A binder for this site on a bacterial YgiT-type zinc finger protein faced a problem of mixed chemistry. Aromatic and aliphatic side chains lay among charged residues and backbone groups, spread over loops, strands and helices. Covering the nonpolar surface risked burying polar groups without a partner.

Target sequence: MTREYSACYFCGGEVKEQRLAREIWWQGTLHLIEGVPVGVCQQCGQKVILPEVAKVIDKMLVGEVSPDHFVQVPAYQFRDVEPVS

Starting minibinder, 76 residues: NQNESELQIFIETFQAKLHEAIKKAAKGRSRKKLRRKVRRAMRKSMRKMRRLFRKGKMSFEVVEIIAEEAVKAILD

Predicted complex (target, then binder):
């Protein structure tokens, strides 16, 4: 599966694909999407996703794609804490 | 923040659509002039998306409309 990227429109550098995880809050729910193909500019670090990737992400967020599994996420209210002895 | 994360998804979807249009527009255009037009259109579109998002009016259909407007401005 090969995707083609244009040069970075900020700096003109070469854009190469990486597989990155995304943590996305969508309508009150946290979604974890692993292995997202993301174009990353090798010169300035600007990121871009292609339309076919964006469409897949959109379907996941609106519930048209079932999750592969669920994860538990610890949640905290901020407070000052004392060191553990 | 939840709101910022949702807005970021709309922005990324917009950028993806713009990236495809920029690939096609690079034929026969100055790359420096094209980059300036893209940056201007992106700033204008992001302000519009933020305004609509604050009003609860953003959707993926609206992103399509904004992207089409931005592409026209870049090609103009």
């Amino acid at each position: 599966m090969t995707r083609e990227y244009s040069a970075c429109y900020f700096c003109g550098g070469e854009v190469k694909e990486q597989r990155l995880a995304r943590e996305i809050w969508w309508q009150g729910t946290l979604h974890l999407i692993e292995g997202v193909p993301v174009g990353v500019c090798q010169q300035c670090g600007q990121k871009v996703i292609l339309p076919e990737v964006a469409k897949v992400i959109d379907k996941m967020l609106v519930g048209e794609v079932s999750p592969d599994h669920f994860v538990q996420v610890p949640a905290y209210q901020f407070r000052d804490v004392e060191p553990v002895s | 923040n939840q709101n910022e994360s949702e807005l970021q998804i709309f922005i990324e979807t917009f950028q993806a659509k713009l990236h495809e249009a920029i690939k096609k527009a690079a034929k026969g255009r100055s790359r420096k002039k094209l980059r300036r037009k893209v940056r201007r259109a992106m700033r204008k579109s992001m302000r519009k998306m933020r305004r609509l998002f604050r009003k609860g009016k953003m959707s993926f259909e609206v992103v399509e409309i904004i992207a089409e407007e931005a592409v026209k401005a870049i090609l103009d």

All structures and binding outcomes here were computed predictions, and none came from an experiment. Each variant was compared with the working design, meaning the best one up to that point.

## Variant 1: I9P/E12A

Both changes fell in the binder's first helix. The starting design had no reliable placement on the target, so Ile9 and Glu12 had no assignable partners. The variant came out behind in the prediction and was dropped. It also lacked a settled pose. Proline may have disrupted the helix, but its effect could not be separated from the loss of glutamate.

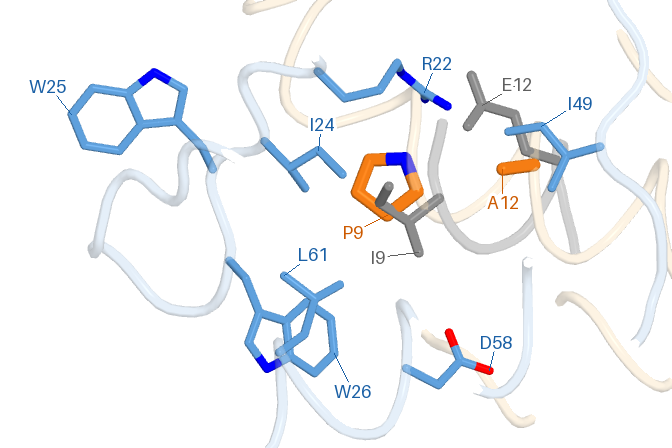
I9P/E12A near target Arg22, Ile24, Trp26 and Ile49, with old side chains gray, new ones orange and target residues blue. These views use one predicted model apiece and draw its polar contacts as dashes; some don't hold up in repeat predictions, and the text doesn't count them.

## Variant 2: A16G

Ala16, further along the first helix, likewise had no defined contacts. Replacing it with glycine was predicted to improve binding greatly, and this became the working design. The binder now had a defined pose, with Gly16 just brushing the target's Val48, Ile49, Leu50 and Pro51. Glycine usually costs helix stability, but losing the methyl group probably let the helix lie close against this stretch.

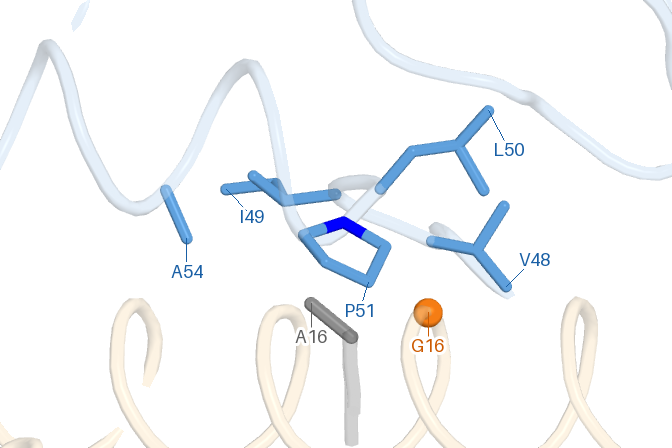
A16G beside target Val48, Ile49, Leu50 and Pro51.

## Variant 3: N3I/I9W/F60R

The binder's Asn3, in its opening loop, had rested on target Trp25, and Ile9 on Arg22 and Ile24. Phe60, in the third helix, had covered Trp26, Asp58 and Leu61. The changes were predicted to be tolerated, without benefit, and were not kept.

Trp9 spread across a hydrophobic patch including target Ile24, Ile49 and Ile57, and Arg60 formed a salt bridge with Asp58. However, Ile3 found no lasting partner, and binder Glu12 lost its backbone hydrogen bond to Ile49. Gains and losses may have canceled.

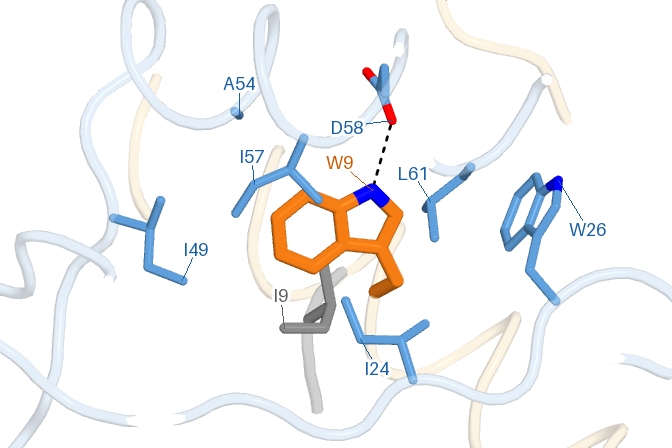
I9W among target Ile24, Trp26, Ile49, Ile57 and Asp58.

## Variant 4: E6Q/H19Q

Binder Glu6 had leaned on target Trp26. His19 had packed against the target's Tyr5, Ser6, Tyr9 and Val15 while hydrogen bonding to the Ser6 backbone. The pair came out far behind in the prediction and was discarded. Gln6 still reached Trp26, whereas Gln19 retained only Ser6. The lost ring packing was a plausible cause, although this variant did not isolate it.

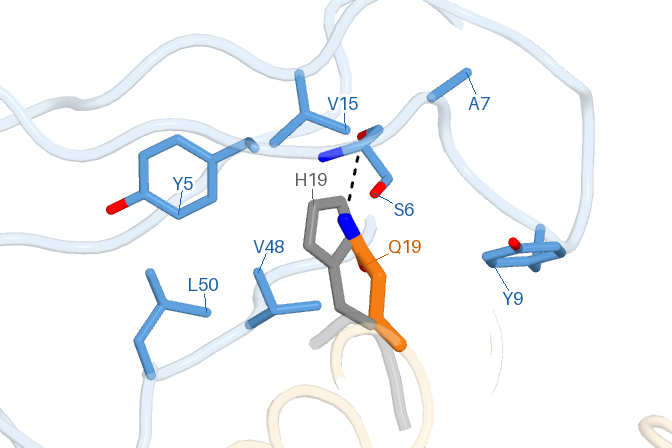
H19Q with target Tyr5, Ser6, Tyr9 and Val15.

## Variant 5: E6L/I22S

Here the substitutions were at Glu6, which touched target Trp26, and Ile22, which touched target Tyr9. The prediction was essentially level, so the working design stayed. Leu6 added packing on Ile24, and Ser22 still met the tyrosine. Lost hydrogen bonds from binder Gln15 and Lys23 to the target backbone may have offset any gain.

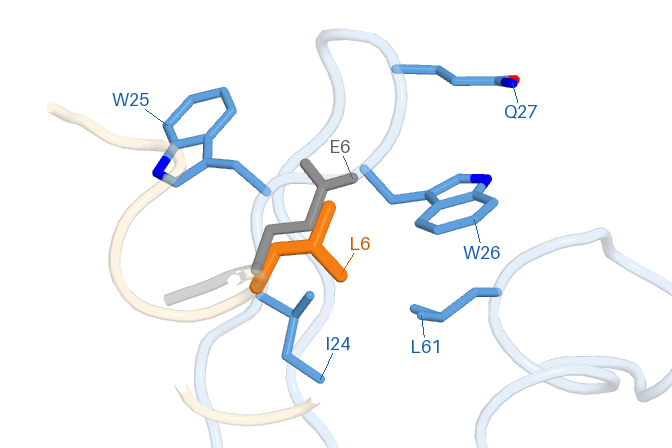
E6L near target Ile24 and Trp26.

## Variant 6: E64F

Glu64, in the binder's third helix, had made no persistent contact. Phenylalanine there was predicted to be advantageous and was carried forward. Its ring lay on target Pro51 and Lys55, and binder Phe60 gained contact with Ala54. Proline and the hydrocarbon portion of lysine both offer nonpolar surface, which probably suited a ring better than a carboxylate.

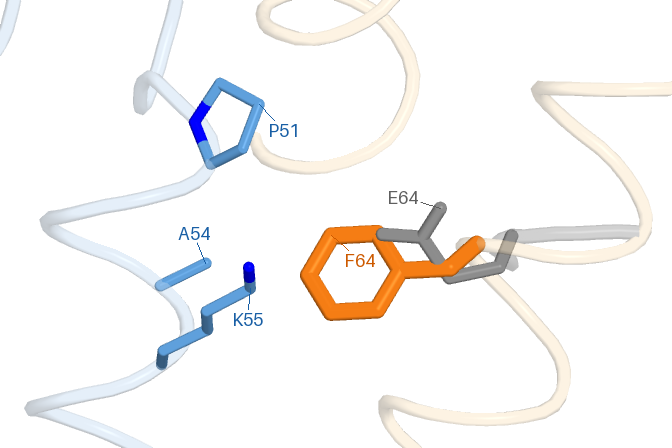
E64F against target Pro51, Ala54 and Lys55.

## Variant 7: I9L/Q15N

Binder Ile9 had contacted target Arg22 and Ile24, while Gln15 had packed on Gln46 and hydrogen bonded to the Lys47 backbone. This variant came out ahead in the prediction and replaced the working design.

Leu9 traded Arg22 for the nonpolar Ile57. Asn15 kept glutamine's contacts and added packing on Val48 and hydrogen bonds to target Tyr9. The shorter amide appeared to link two parts of the target, though either change could have supplied the benefit.

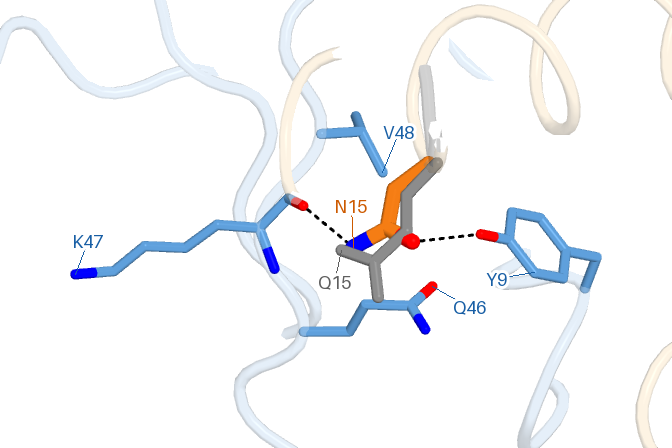
Q15N with target Tyr9, Gln46, Lys47 and Val48.

## Variant 8: H19Q

This change was now made alone, at a histidine that touched target Tyr5, Ser6, Tyr9 and Val15. It was predicted to impair binding severely and was rejected. Gln19 hydrogen bonded to both the backbone and side chain of Ser6 and touched the target's Tyr9, but lost Tyr5 and Val15. Hydrogen bonding apparently could not make up for the packing of the flat imidazole ring.

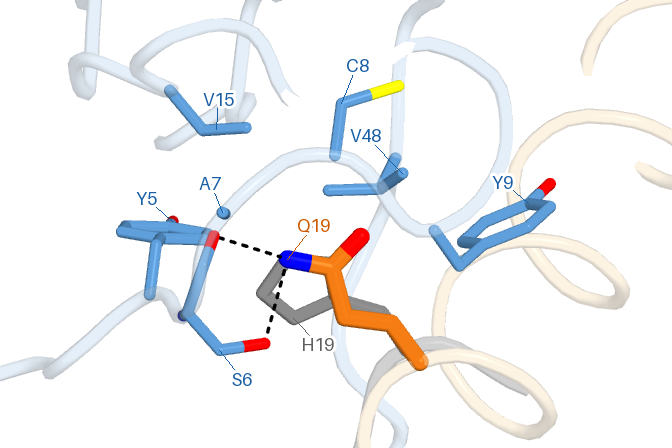
H19Q beside target Tyr5, Ser6, Tyr9 and Val15.

## Variant 9: K23A

Binder Lys23 had hydrogen bonded to the backbone of target Glu4 and packed on Ser6. Alanine made no appreciable difference to the prediction and was not adopted. It only grazed Ser6, suggesting that the lysine's bond was worth little, perhaps because water could replace it.

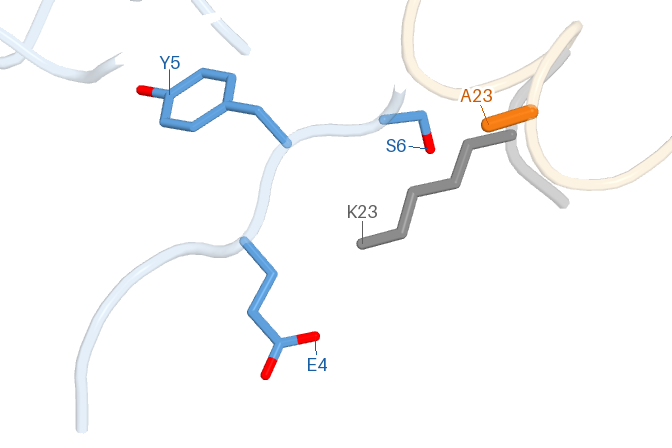
K23A near target Glu4, Tyr5 and Ser6.

## Variant 10: E6T/L9Y/K17A

In the first helix, Glu6 had touched target Trp26, Leu9 had touched Ile24 and Ile57, and Lys17 had rested on Pro51. Together the changes were predicted to improve binding, and all were kept.

Thr6 packed on Ile24 and hydrogen bonded to the Trp25 backbone. The binder's new Tyr9 reached Ile49 as well as Ile24 and Ile57, while Ala17 hardly met Pro51. Fuller coverage of the isoleucines and a bond to the target's strand were both plausible contributors, but neither was tested alone.

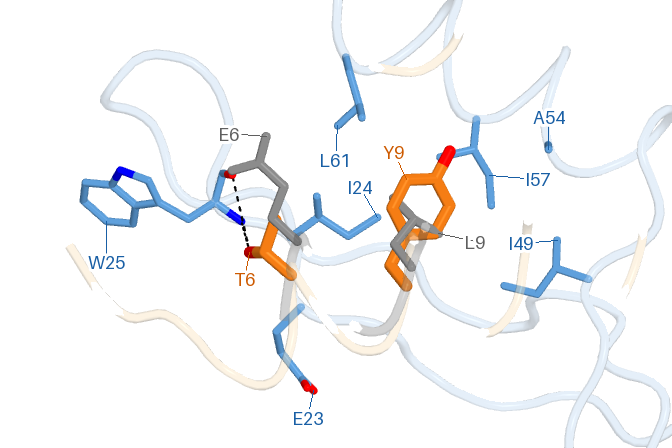
L9Y and E6T with target Ile24, Trp25, Ile49 and Ile57.

## Variant 11: Y9L/H19N/M42H

Binder Tyr9 had covered the target's isoleucine patch, and His19 had contacted Tyr5, Ser6, Tyr9, Val15 and Leu50 on the target. Met42, in the second helix, had lain on target Tyr9 and Phe10. The combination was predicted to be damaging and was set aside.

Leu9 lost Ile49. Asn19 kept the Ser6 hydrogen bonds but packed only on target Tyr9. His42 preserved methionine's contacts and added a hydrogen bond to that tyrosine. Reduced packing at position 9, position 19 or both seemed the likeliest explanation.

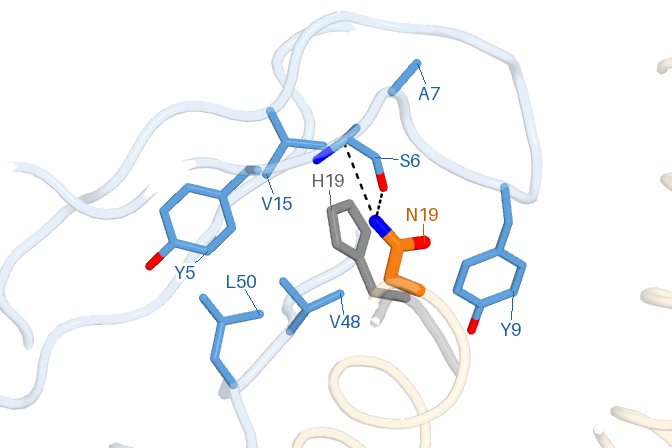
H19N among target Tyr5, Ser6, Tyr9, Val15 and Leu50.

## Variant 12: M42Q

Binder Met42, which packed on target Tyr9 and Phe10, became glutamine. The variant came out even in the prediction, and methionine was retained. Gln42 only skimmed those rings and Gln46, so close packing from this position appeared dispensable.

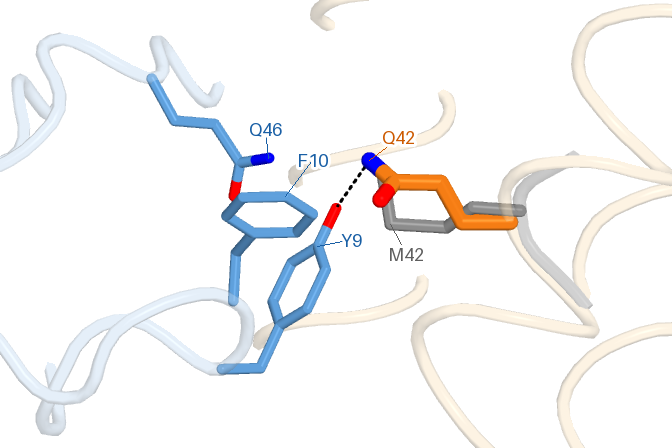
M42Q near target Tyr9, Phe10 and Gln46.

## Variant 13: V38T/M42N/F60I

Binder Val38 and Met42 had both contacted target Tyr9, with Met42 also on Phe10. Phe60 had lain along Ala54, Lys55 and Asp58. These changes were predicted to be tolerated but offered no advance and were not kept. Thr38 and Ile60 preserved their predecessors' contacts, while Asn42 made only glancing ones. Position 60 did not seem to need an aromatic ring.

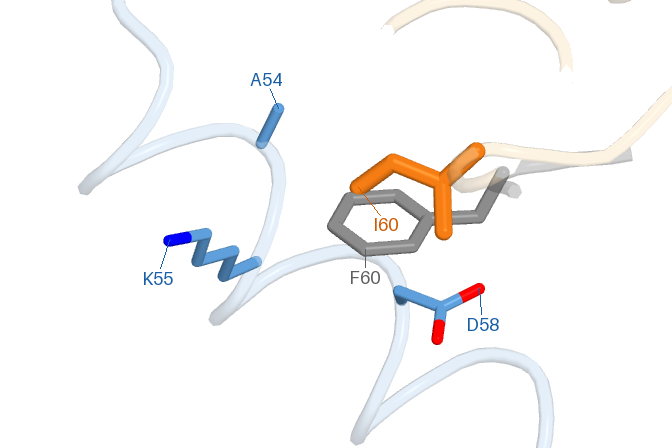
F60I along target Ala54, Lys55 and Asp58.

## Variant 14: R35H

Arg35, in the binder's second helix, had only lightly touched target Tyr9, Phe10 and Cys11. Histidine left predicted binding about where it was, and the working design stood. His35 gained a hydrogen bond to the target's Phe10 backbone, which may have been too exposed to add much.

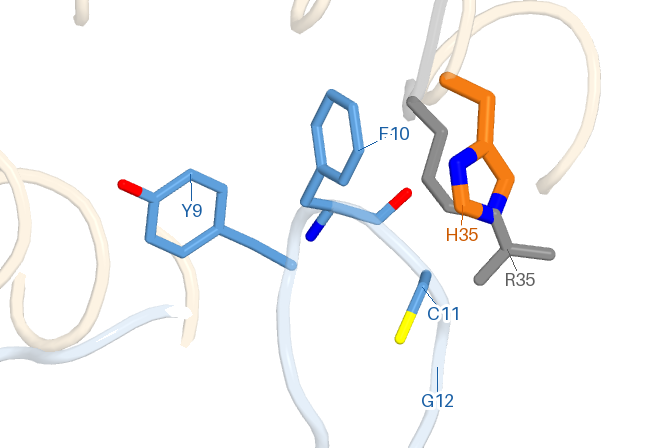
R35H beside target Tyr9, Phe10 and Cys11.

## Variant 15: H19F/I22D

Binder His19 had combined broad packing with hydrogen bonds to target Ser6, and Ile22 had rested on target Tyr9. The prediction put this variant far behind, and it was dropped.

Phe19 packed widely, including on the target's Tyr5, Tyr9 and Val15, but its ring could not form those hydrogen bonds. Asp22 had no stable contact, and binder Lys23 lost its hold on Glu4 and Ser6. The missing polar ring atoms, the new charge near the tyrosine, or both could have been responsible.

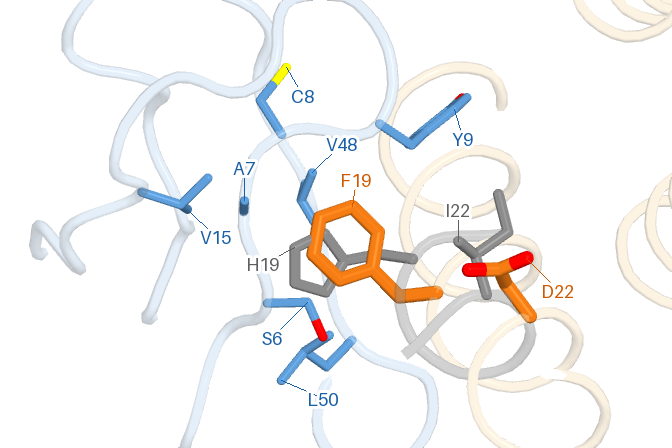
H19F/I22D with target Ser6, Tyr9, Val15 and Val48.

## Variant 16: K23A

This change was repeated in the updated working design, where Lys23 still contacted the target's Glu4 backbone and Ser6. It was predicted to be neutral and was not carried forward. Ala23 again scarcely reached Ser6, supporting a minor role for the lysine.

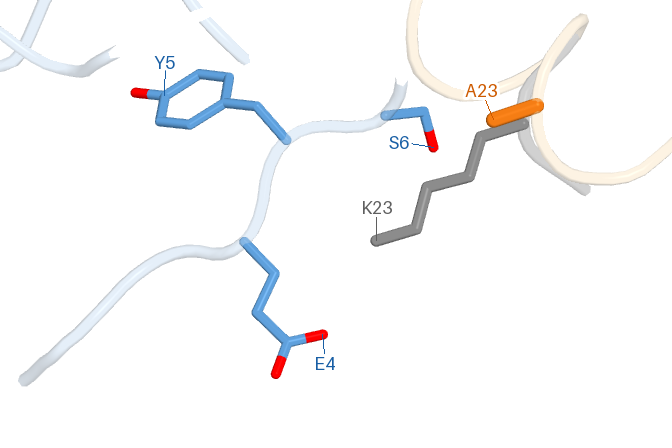
K23A with target Glu4, Tyr5 and Ser6.

## Variant 17: N15W/A17K/H19I

Binder Asn15 had hydrogen bonded to target Tyr9 and the Lys47 backbone, Ala17 had grazed Pro51, and His19 had packed around and bonded to Ser6. The set was predicted to impair binding and was not kept.

Trp15 packed on Gln46 and Val48, and Ile19 on target Tyr9 and Val48, but neither retained the hydrogen bonds. Lys17 regained contact with Pro51. Nonpolar bulk probably substituted poorly for fitted polar groups, though the individual costs were unresolved.

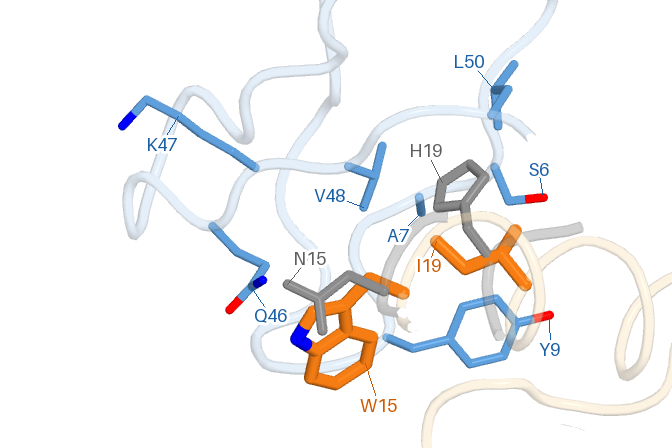
H19I and N15W among target Ser6, Tyr9, Gln46, Lys47 and Val48.

## The resulting design

The best design was variant 10, which differed from the start by E6T/I9Y/Q15N/A16G/K17A/E64F. It came out far ahead of the start in the prediction, with a confidently modelled interface.

Final sequence: NQNESTLQYFIETFNGALHEAIKKAAKGRSRKKLRRKVRRAMRKSMRKMRRLFRKGKMSFEVVFIIAEEAVKAILD

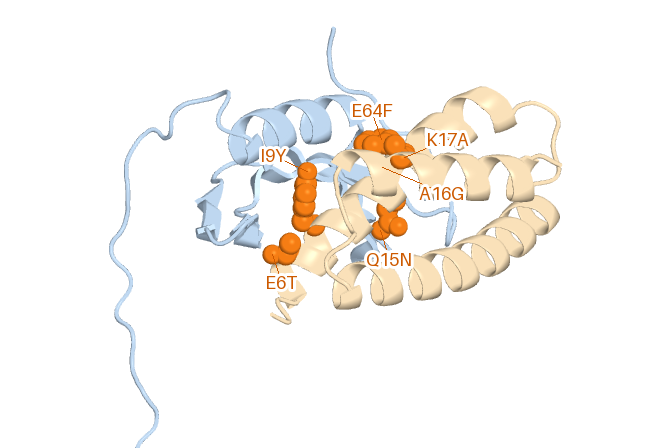
The final complex, with the target pale blue, the binder pale orange and side chains that differ from the start as orange spheres.

## What the target wanted

The predictions favored an interface carried mainly by the binder's first helix. Single changes gave the clearest support for glycine at position 16, close against target Val48 to Pro51, and for histidine at 19, which combined ring packing with hydrogen bonds to target Ser6. They also supported phenylalanine at 64, over target Pro51.

Combined changes pointed to a large, mostly nonpolar residue such as tyrosine at 9, covering target Ile24, Ile49 and Ile57. They also favored small hydrogen-bonding residues: threonine at 6 for the target's Trp25 backbone, and asparagine at 15 for its Tyr9 and Lys47. Binder positions 23, 35, 38, 42 and 60 accepted other side chains with little predicted effect.

The main things the predictions argued against were even a methyl group at 16 and replacing His19, since every variant with an amide or a purely nonpolar residue there fell behind. Proline at 9, tryptophan at 15 and aspartate at 22 were also suspect, though each was tried only alongside other changes.